Interviewer: The target is a DUF4440 domain-containing protein from Ktedonobacter racemifer DSM 44963, or possibly one domain of it: MHLDQPVQREILLVQEQFWKALKTRDASLLATILAPTFVGRSPGEPDQTRGEFITILTAFPISISEIAGEAIEVHVFGEVAVLTGVQVAQLHLPEGRVRSSRVMLSNVFRQEDLSWRMVLSHSFEIVQDL

The starting design is an 83-residue minibinder: MNPSFLPVLMEDILELHQEGDSEAADRVMDEVEDFLDRAEDGLDDGDEEDRQIRKLIRRKKRRLRKFRRKLRRLREGDEEEEQ

A model of the two together, with the target as the first chain:
Amino acid sequence: MHLDQPVQREILLVQEQFWKALKTRDASLLATILAPTFVGRSPGEPDQTRGEFITILTAFPISISEIAGEAIEVHVFGEVAVLTGVQVAQLHLPEGRVRSSRVMLSNVFRQEDLSWRMVLSHSFEIVQDL
Amino acid sequence: MNPSFLPVLMEDILELHQEGDSEAADRVMDEVEDFLDRAEDGLDDGDEEDRQIRKLIRRKKRRLRKFRRKLRRLREGDEEEEQ
């Protein structure tokens, strides 16, 4: 953990770029972050490939005005790293509706050619009334 | 954000329906179908990956259509009960 501080910082920077890509709908940036084997997984939905994720993101009628992490932890296991924590976002939906979103994340990264790529994003919404 | 965005929109549509705003729910469903059409139109049929993405978009369209029929039936059931 302490010995992995530079890698932990790199993973946090990649995660920040992922959030930036979502907020700005930046397909090129997202393509540099997601591994070719990327899987997006959430309850009740089929797994998404990298191409599907990018295709949907660029056209989806939801805007993100803010997105950030809470209680983010990074655990490094050689060439694999796991980021956990809570993603908090403010979503602008059709018909002028605004929704706060809290999502529990487990994102897995693998080192490829001296860069880190996201190979899995497993997420589920946190129910606020607990 | 969940990488699959459709569930968020479907939940919003359901909320509009439950609030009694069937016209807004219909407008959102139309907007979602329109975006899926645009995403599909951008794909190249000569590209194997794009053909796979098209299949998955068509699956999402079928899911939206099924959801739309369910909402229509719920509205019809409510109307029959009122009579």

Where do they meet?

Designer: The binder's first two helices lie against a largely nonpolar patch formed by target Phe60, Pro61, Ile62, Leu93 and Pro94. Nearby, target Arg97, Arg99, Glu45 and Glu95 offer charges, and the binder's third helix reaches target Glu52 and Thr55. The structures and effects on binding are all a model's predictions, not measurements. Each candidate is compared with the template, the best design so far.

Interviewer: Do L9Q and A24R make a better or a worse binder?

Designer: A far worse one, by prediction. In the template, binder Leu9 nestles against target Phe60, Pro61, Ile62 and Pro94, while Ala24 touches target Glu95. The candidate has no reliable placement, so its contacts are unknown. A polar amide probably suits that greasy patch poorly, though Arg24 may share the blame.

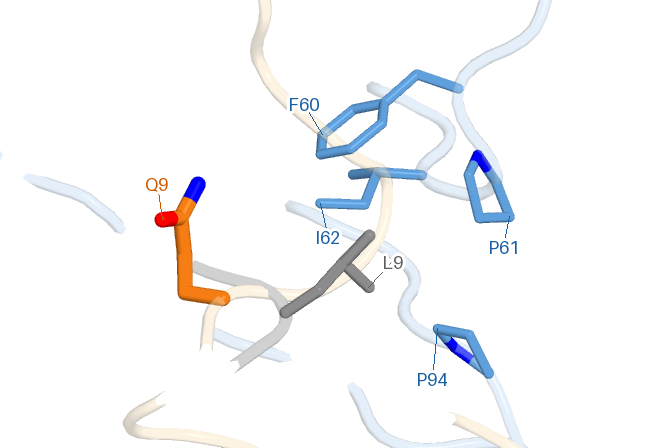
L9Q overlaid on the earlier pose beside target Phe60, Pro61, Ile62 and Pro94, with the old side chain gray, the new one orange and target residues blue. Only one of the repeated predictions is pictured each time, with dashes for its possible hydrogen bonds; some don't hold up in repeat predictions, and the text doesn't count them.

Interviewer: With E19D and A24T, does it bind less or more avidly than the template?

Designer: Less avidly, the model predicts. Binder Glu19 forms a salt bridge with target Arg97, which the shorter aspartate fails to keep. Thr24 touches target Glu95 just as alanine does, so lost reach at position 19 is the likelier cause.

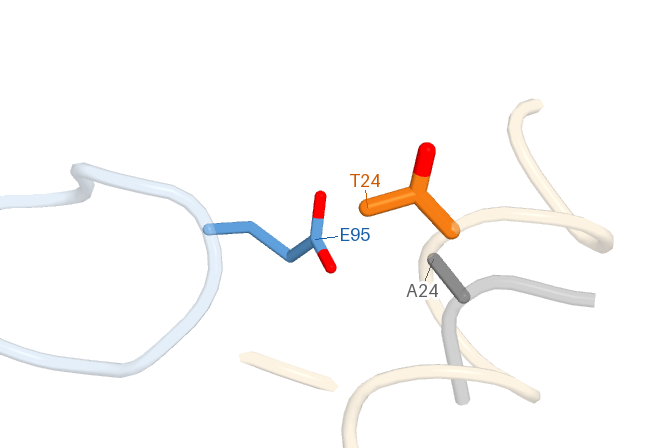
A24T beside target Glu95.

Interviewer: True or false: N2P with V8I weakens binding.

Designer: False, predicted binding strengthens, and this becomes the template. Binder Val8 only grazes the target, whereas the larger isoleucine rests against target Ile62, Leu91 and Arg99, plausibly filling spare room. Pro2 gives up asparagine's hydrogen bond to target Ser42 and just brushes target Leu22. Binder Glu11 also stops crowding the like-charged target Glu125. The credit can't be divided between the swaps.

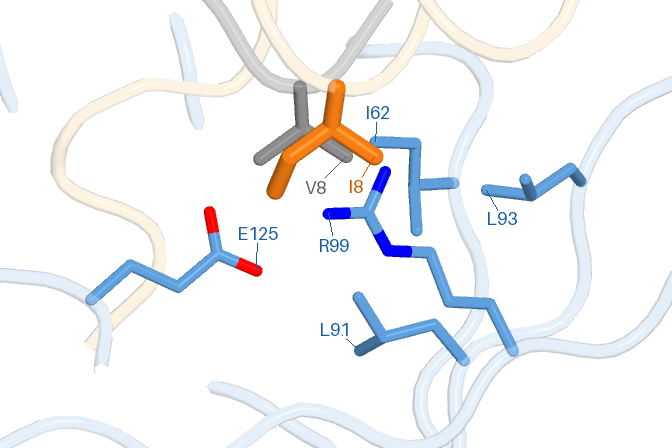
V8I among target Ile62, Leu91, Leu93, Arg99 and Glu125.

Interviewer: Is the binder better or worse with E11D and E49W?

Designer: Much worse, in the prediction. Binder Asp11 keeps the salt bridge to target Arg99 but loses glutamate's packing against it. At binder position 49, tryptophan trades a hydrogen bond to the backbone of target Gly51 for contact with target Thr49. Either loss could matter, though neither obviously explains so large a drop.

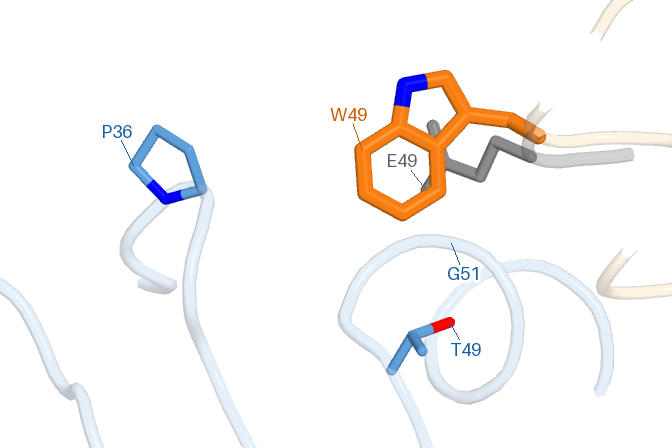
E49W near target Pro36, Thr49 and Gly51.

Interviewer: Do P3G and L16F make it bind less or more avidly?

Designer: More avidly, as modelled, and both swaps enter the template. Binder Leu16 lies against target Arg97, while phenylalanine spans both Arg97 and Glu95. Its broad ring may suit the nonpolar stems of those charged side chains. Proline and glycine both make only glancing contact at position 3, though glycine could let the helix start settle differently. The gain comes despite binder Met1 losing a backbone hydrogen bond to target Gln87 and Ala24 leaving target Glu95.

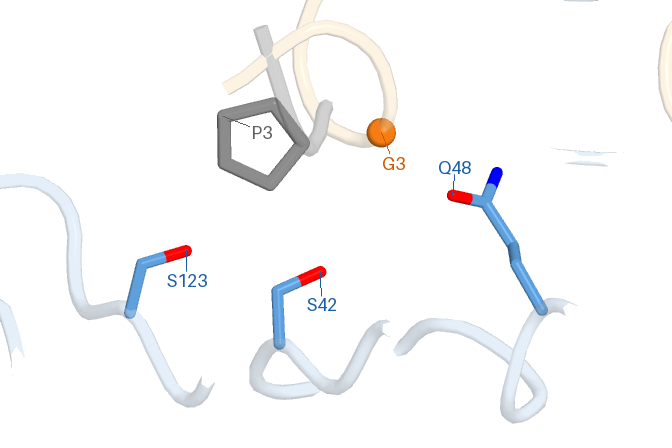
P3G near target Ser42, Gln48 and Ser123.

Interviewer: True or false: L9F with D12L makes a weaker binder.

Designer: True, it is predicted to be weaker. Binder Phe9 keeps target Pro61, Ile62 and Pro94 but loses leucine's contact with Phe60, suggesting that shape matters as well as greasiness. Binder Leu12 lies against target Leu93, Pro94 and Arg97, but cannot form aspartate's salt bridge to Arg97.

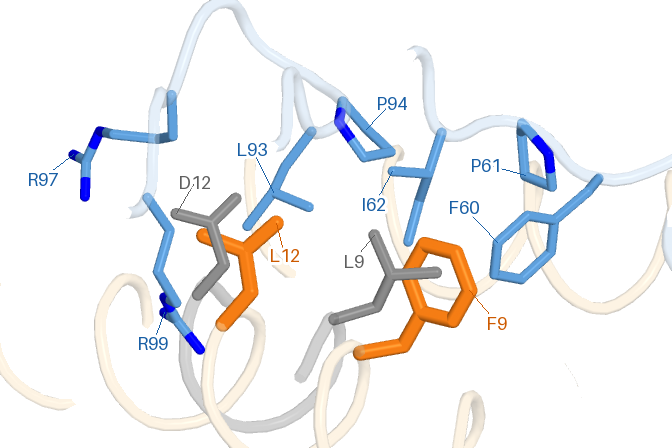
L9F and D12L with target Phe60, Pro61, Ile62, Leu93, Pro94 and Arg97.

Interviewer: How about E11M and K60I, better or worse?

Designer: Neither; predicted binding stays comparable, and the template stands. Binder Met11 loses the salt bridge to target Arg99. Binder Ile60 still touches target Phe60, but drops lysine's bridge to Glu45 and contact with Ile56. Those charge pairs appear dispensable, though a new contact between binder Met1 and target Ile64 may compensate.

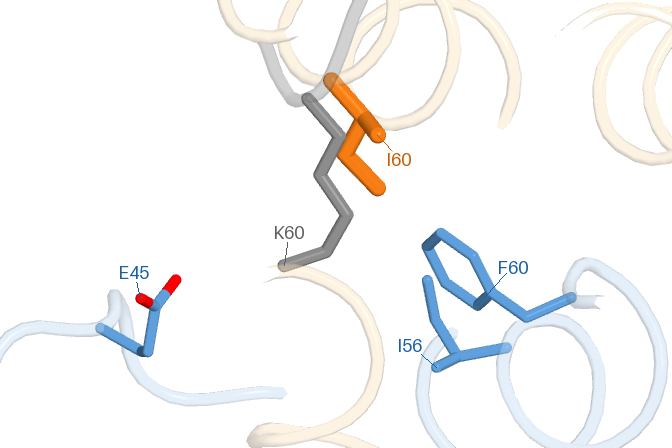
K60I beside target Glu45, Ile56 and Phe60.

Interviewer: Is a candidate with F5V and F35Y less or more avid?

Designer: Less avid, by prediction. Binder Phe5 reaches target Phe60 and Ile62, while valine reaches only Phe60. Binder Tyr35 keeps phenylalanine's contacts with target Ala59, Phe60 and Pro61 and adds Ile56, although binder Glu31 slips off Pro61. I suspect the smaller side chain at position 5 leaves the patch underfilled.

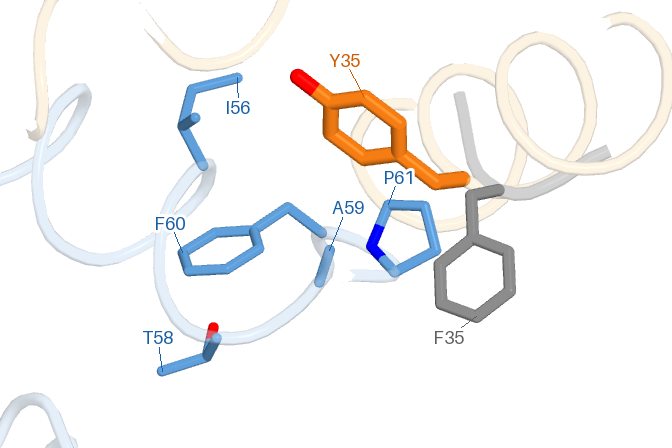
F35Y with target Ile56, Ala59, Phe60 and Pro61.

Interviewer: True or false: D12N and A39H weaken it.

Designer: True, modelled binding weakens. Binder Asn12 stays against target Leu93 and hydrogen bonds to the backbone of Pro94, but loses the Arg97 salt bridge, as leucine does. That hints that the charge is useful. However, binder position 39 also moves from target Ala59 to Thr55 on becoming histidine, and binder Ile53 loses target Gly51 and Thr55.

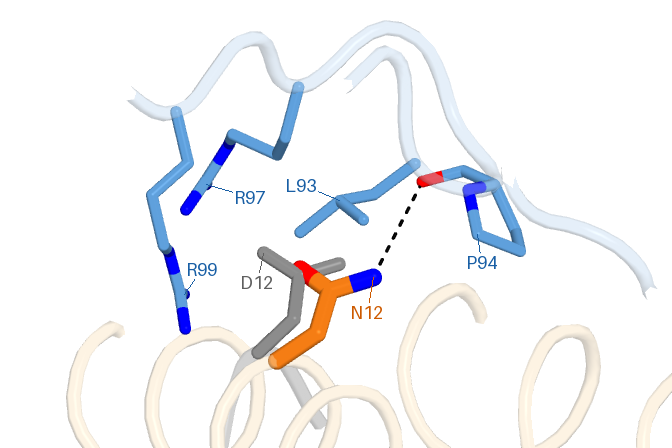
D12N among target Leu93, Pro94, Arg97 and Arg99.

Interviewer: Does F35Y with L36Q give a better or a worse binder?

Designer: Neither, it is predicted to be comparable, so the template stays. Binder Tyr35 covers target Ala59, Phe60 and Pro61 as phenylalanine does, and Gln36 keeps leucine's contact with target Phe60. Tyrosine seems tolerated, which points toward F5V as the cause of the earlier decline.

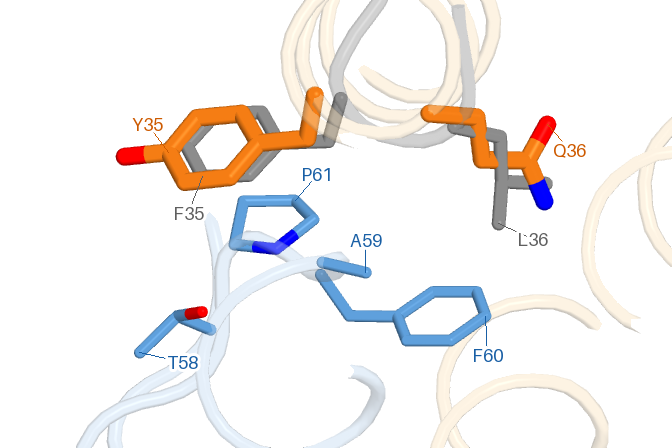
F35Y and L36Q beside target Thr58, Ala59, Phe60 and Pro61.

Interviewer: Do L9K and E49K leave it binding less or more avidly?

Designer: Far less avidly, the model suggests, and it finds no convincing pose. Lysine would put a charge where binder Leu9 meets target Phe60, Pro61, Ile62 and Pro94, which is probably costly. Binder Glu49 only skims target Gly51 in this template, but reversing its charge may contribute too.

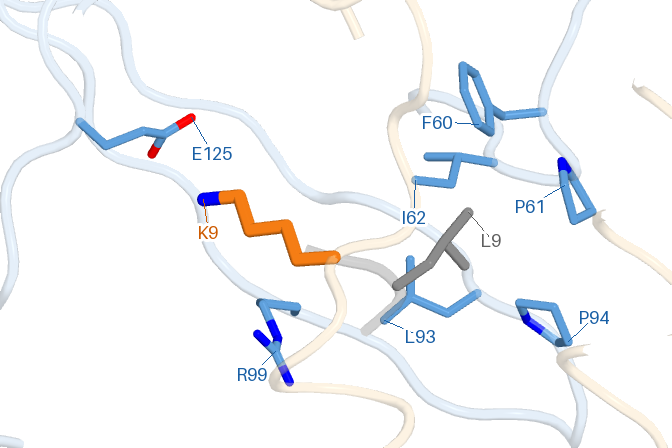
L9K overlaid on the earlier pose, near target Phe60, Pro61, Ile62 and Pro94.

Interviewer: True or false: the pair L9A and V32T weakens binding.

Designer: True, and the predicted loss is large. Binder Ala9 retains target Phe60 but no longer reaches Pro61, Ile62 or Pro94. At binder position 32, valine touches target Phe60 and Pro61, and threonine only Phe60. Both swaps strip nonpolar surface from the same patch, probably leaving it poorly covered.

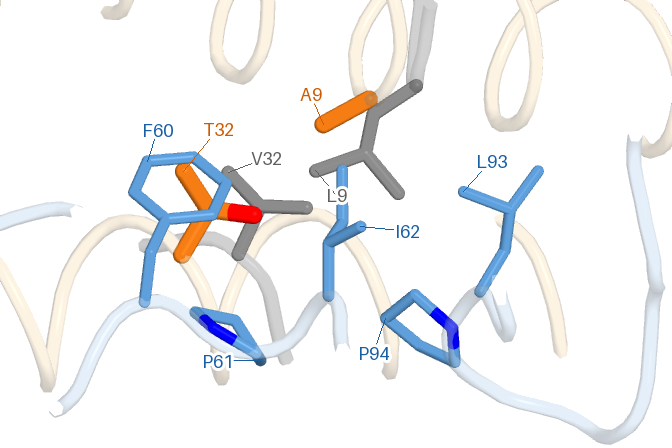
L9A and V32T with target Phe60, Pro61, Ile62, Leu93 and Pro94.

Interviewer: Better or worse with P2E and E49L?

Designer: Far worse, as computed. In this template, binder Pro2 sits against target Phe53 and Leu57. Glutamate keeps only Phe53, bringing a charge to nonpolar surroundings, and binder Met1 loses target Leu91. Binder Leu49 merely brushes target Thr49. Still, each candidate replacing Glu49 so far fares badly, so it may have a role that its contacts don't reveal.

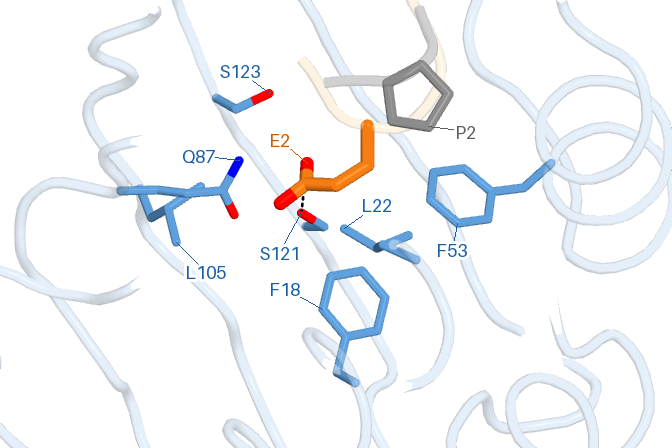
P2E near target Phe18, Leu22, Phe53 and Leu105.

Interviewer: Does the M1Y and F35I candidate bind less or more avidly?

Designer: Less avidly, according to the model. Binder Tyr1 keeps methionine's contact with target Leu91, adds Ile64 and Val103, and hydrogen bonds to Ser101. Binder Ile35 keeps target Ala59 and Pro61 but loses Phe60. The contacts don't clearly explain the decline, and adding more evidently doesn't guarantee a gain.

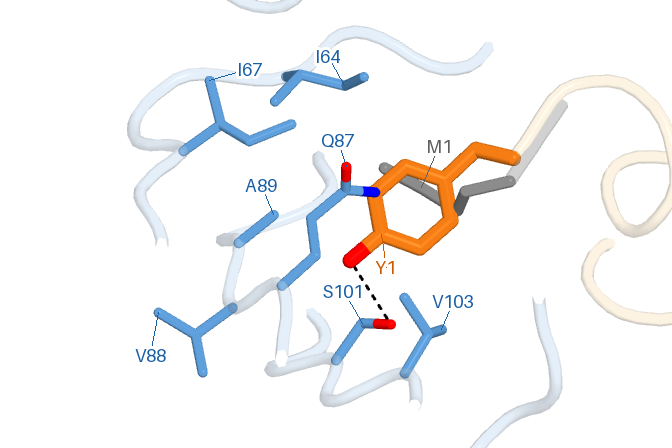
M1Y among target Ile64, Gln87, Ser101 and Val103.

Interviewer: True or false: L9A together with F16E makes it weaker.

Designer: True, far weaker by prediction, with no trustworthy pose. Alanine removes most of the binder side chain that fills the patch around target Pro61 and Ile62. Glutamate removes the binder's ring from target Glu95 and Arg97 and could repel Glu95. Both may hurt, but the large drop is shared by both Ala9 candidates.

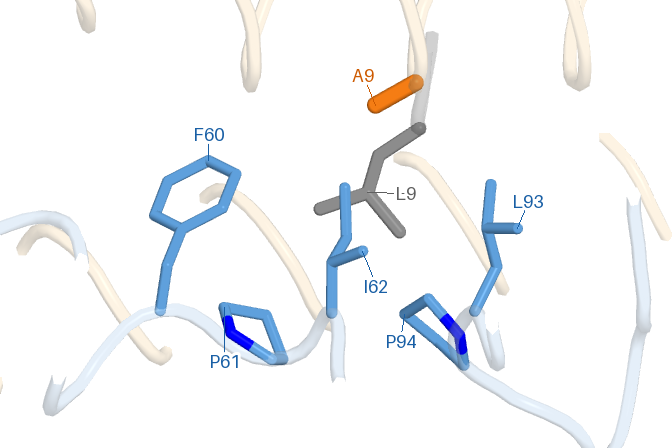
L9A with target Phe60, Pro61, Ile62, Leu93 and Pro94.

Interviewer: Do G3D and F35W make it better or worse?

Designer: Neither; it stays comparable in the model, and the template is unchanged. Binder Asp3 rests on target Gln48, which glycine hardly meets. Binder Trp35 keeps target Ala59, Phe60 and Pro61 and extends to Arg25 and Thr58. There seems to be room for bulk here, but no evident reward.

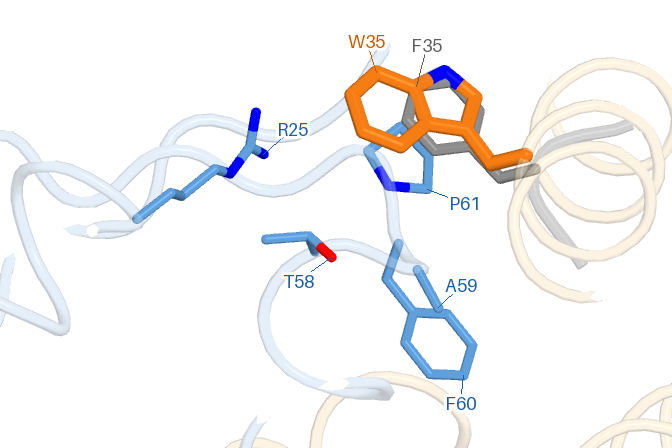
F35W against target Arg25, Thr58, Ala59, Phe60 and Pro61.

Interviewer: With P2Y and V32T, is binding less or more avid?

Designer: About equally avid, by prediction, so neither swap is kept. Binder Tyr2 holds proline's contacts with target Phe53 and Leu57 and adds Leu22, while Met1 loses target Leu91. Binder Thr32 keeps both target Phe60 and Pro61 this time. That tolerance suggests L9A drives the earlier loss when paired with V32T.

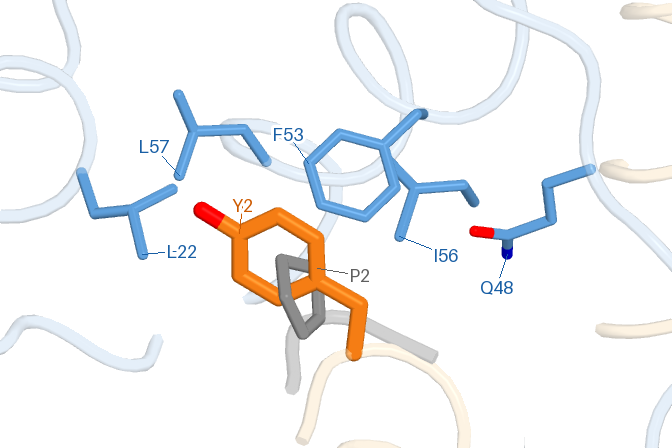
P2Y beside target Leu22, Phe53, Ile56 and Leu57.

Interviewer: True or false: F35S with Q52R weakens binding.

Designer: False, predicted binding is stronger, and this becomes the template. Binder Ser35 gives up the ring's packing on target Ala59, Phe60 and Pro61, and hydrogen bonds to the backbone of Ala59. Binder Arg52, like glutamine, scarcely touches target Glu52, though their opposite charges could attract at a distance. Binder Pro2 also gains target Ile56. The hydrogen bond may help, but neither swap is tested alone.

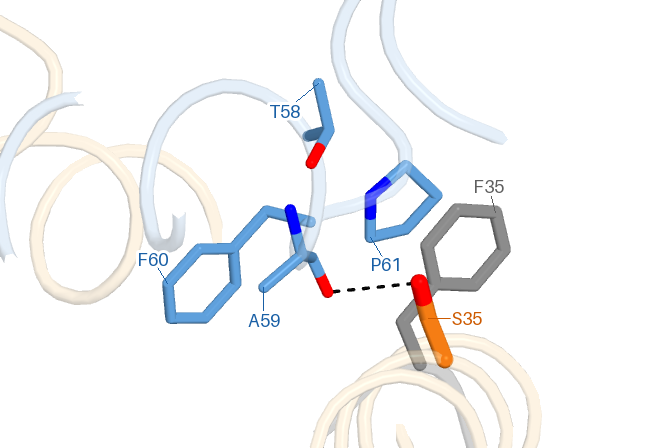
F35S beside target Thr58, Ala59, Phe60 and Pro61.

Interviewer: Which design comes out best overall?

Designer: That one, carrying N2P, P3G, V8I, L16F, F35S and Q52R. It is predicted to bind far better than the start, with a confidently modelled interface: MPGSFLPILMEDILEFHQEGDSEAADRVMDEVEDSLDRAEDGLDDGDEEDRRIRKLIRRKKRRLRKFRRKLRRLREGDEEEEQ

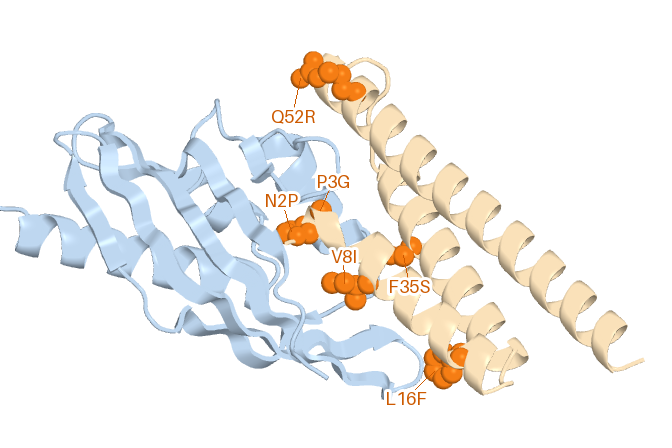
The final complex, with the target pale blue, the binder pale orange and side chains that differ from the start as orange spheres.

Interviewer: So what does this target want from a binder?

Designer: The predictions favor well-fitted nonpolar side chains over target Phe60, Pro61, Ile62 and Pro94. Binder Leu9 looks central, since candidates with smaller, bulkier, polar or charged replacements all fare worse. Around it, they favor Phe5, Ile8 toward target Leu91 and Leu93, and a ring such as Pro2 against target Phe53 and Leu57.

Around target Arg97, they favor binder Asp12 and the longer Glu19 for salt bridges, with Phe16 lying across Arg97 and Glu95. The bridges from binder Glu11 and Lys60 seem less important. Binder position 35 needs no aromatic ring, and the best design has a serine there that bonds to the target backbone, together with Arg52.

The predictions argue against shrinking binder positions 5 or 9, putting charge at 2 or 9, neutralizing Asp12 and, for less clear reasons, replacing Glu49. Every swap comes paired with another, so each preference remains an inference.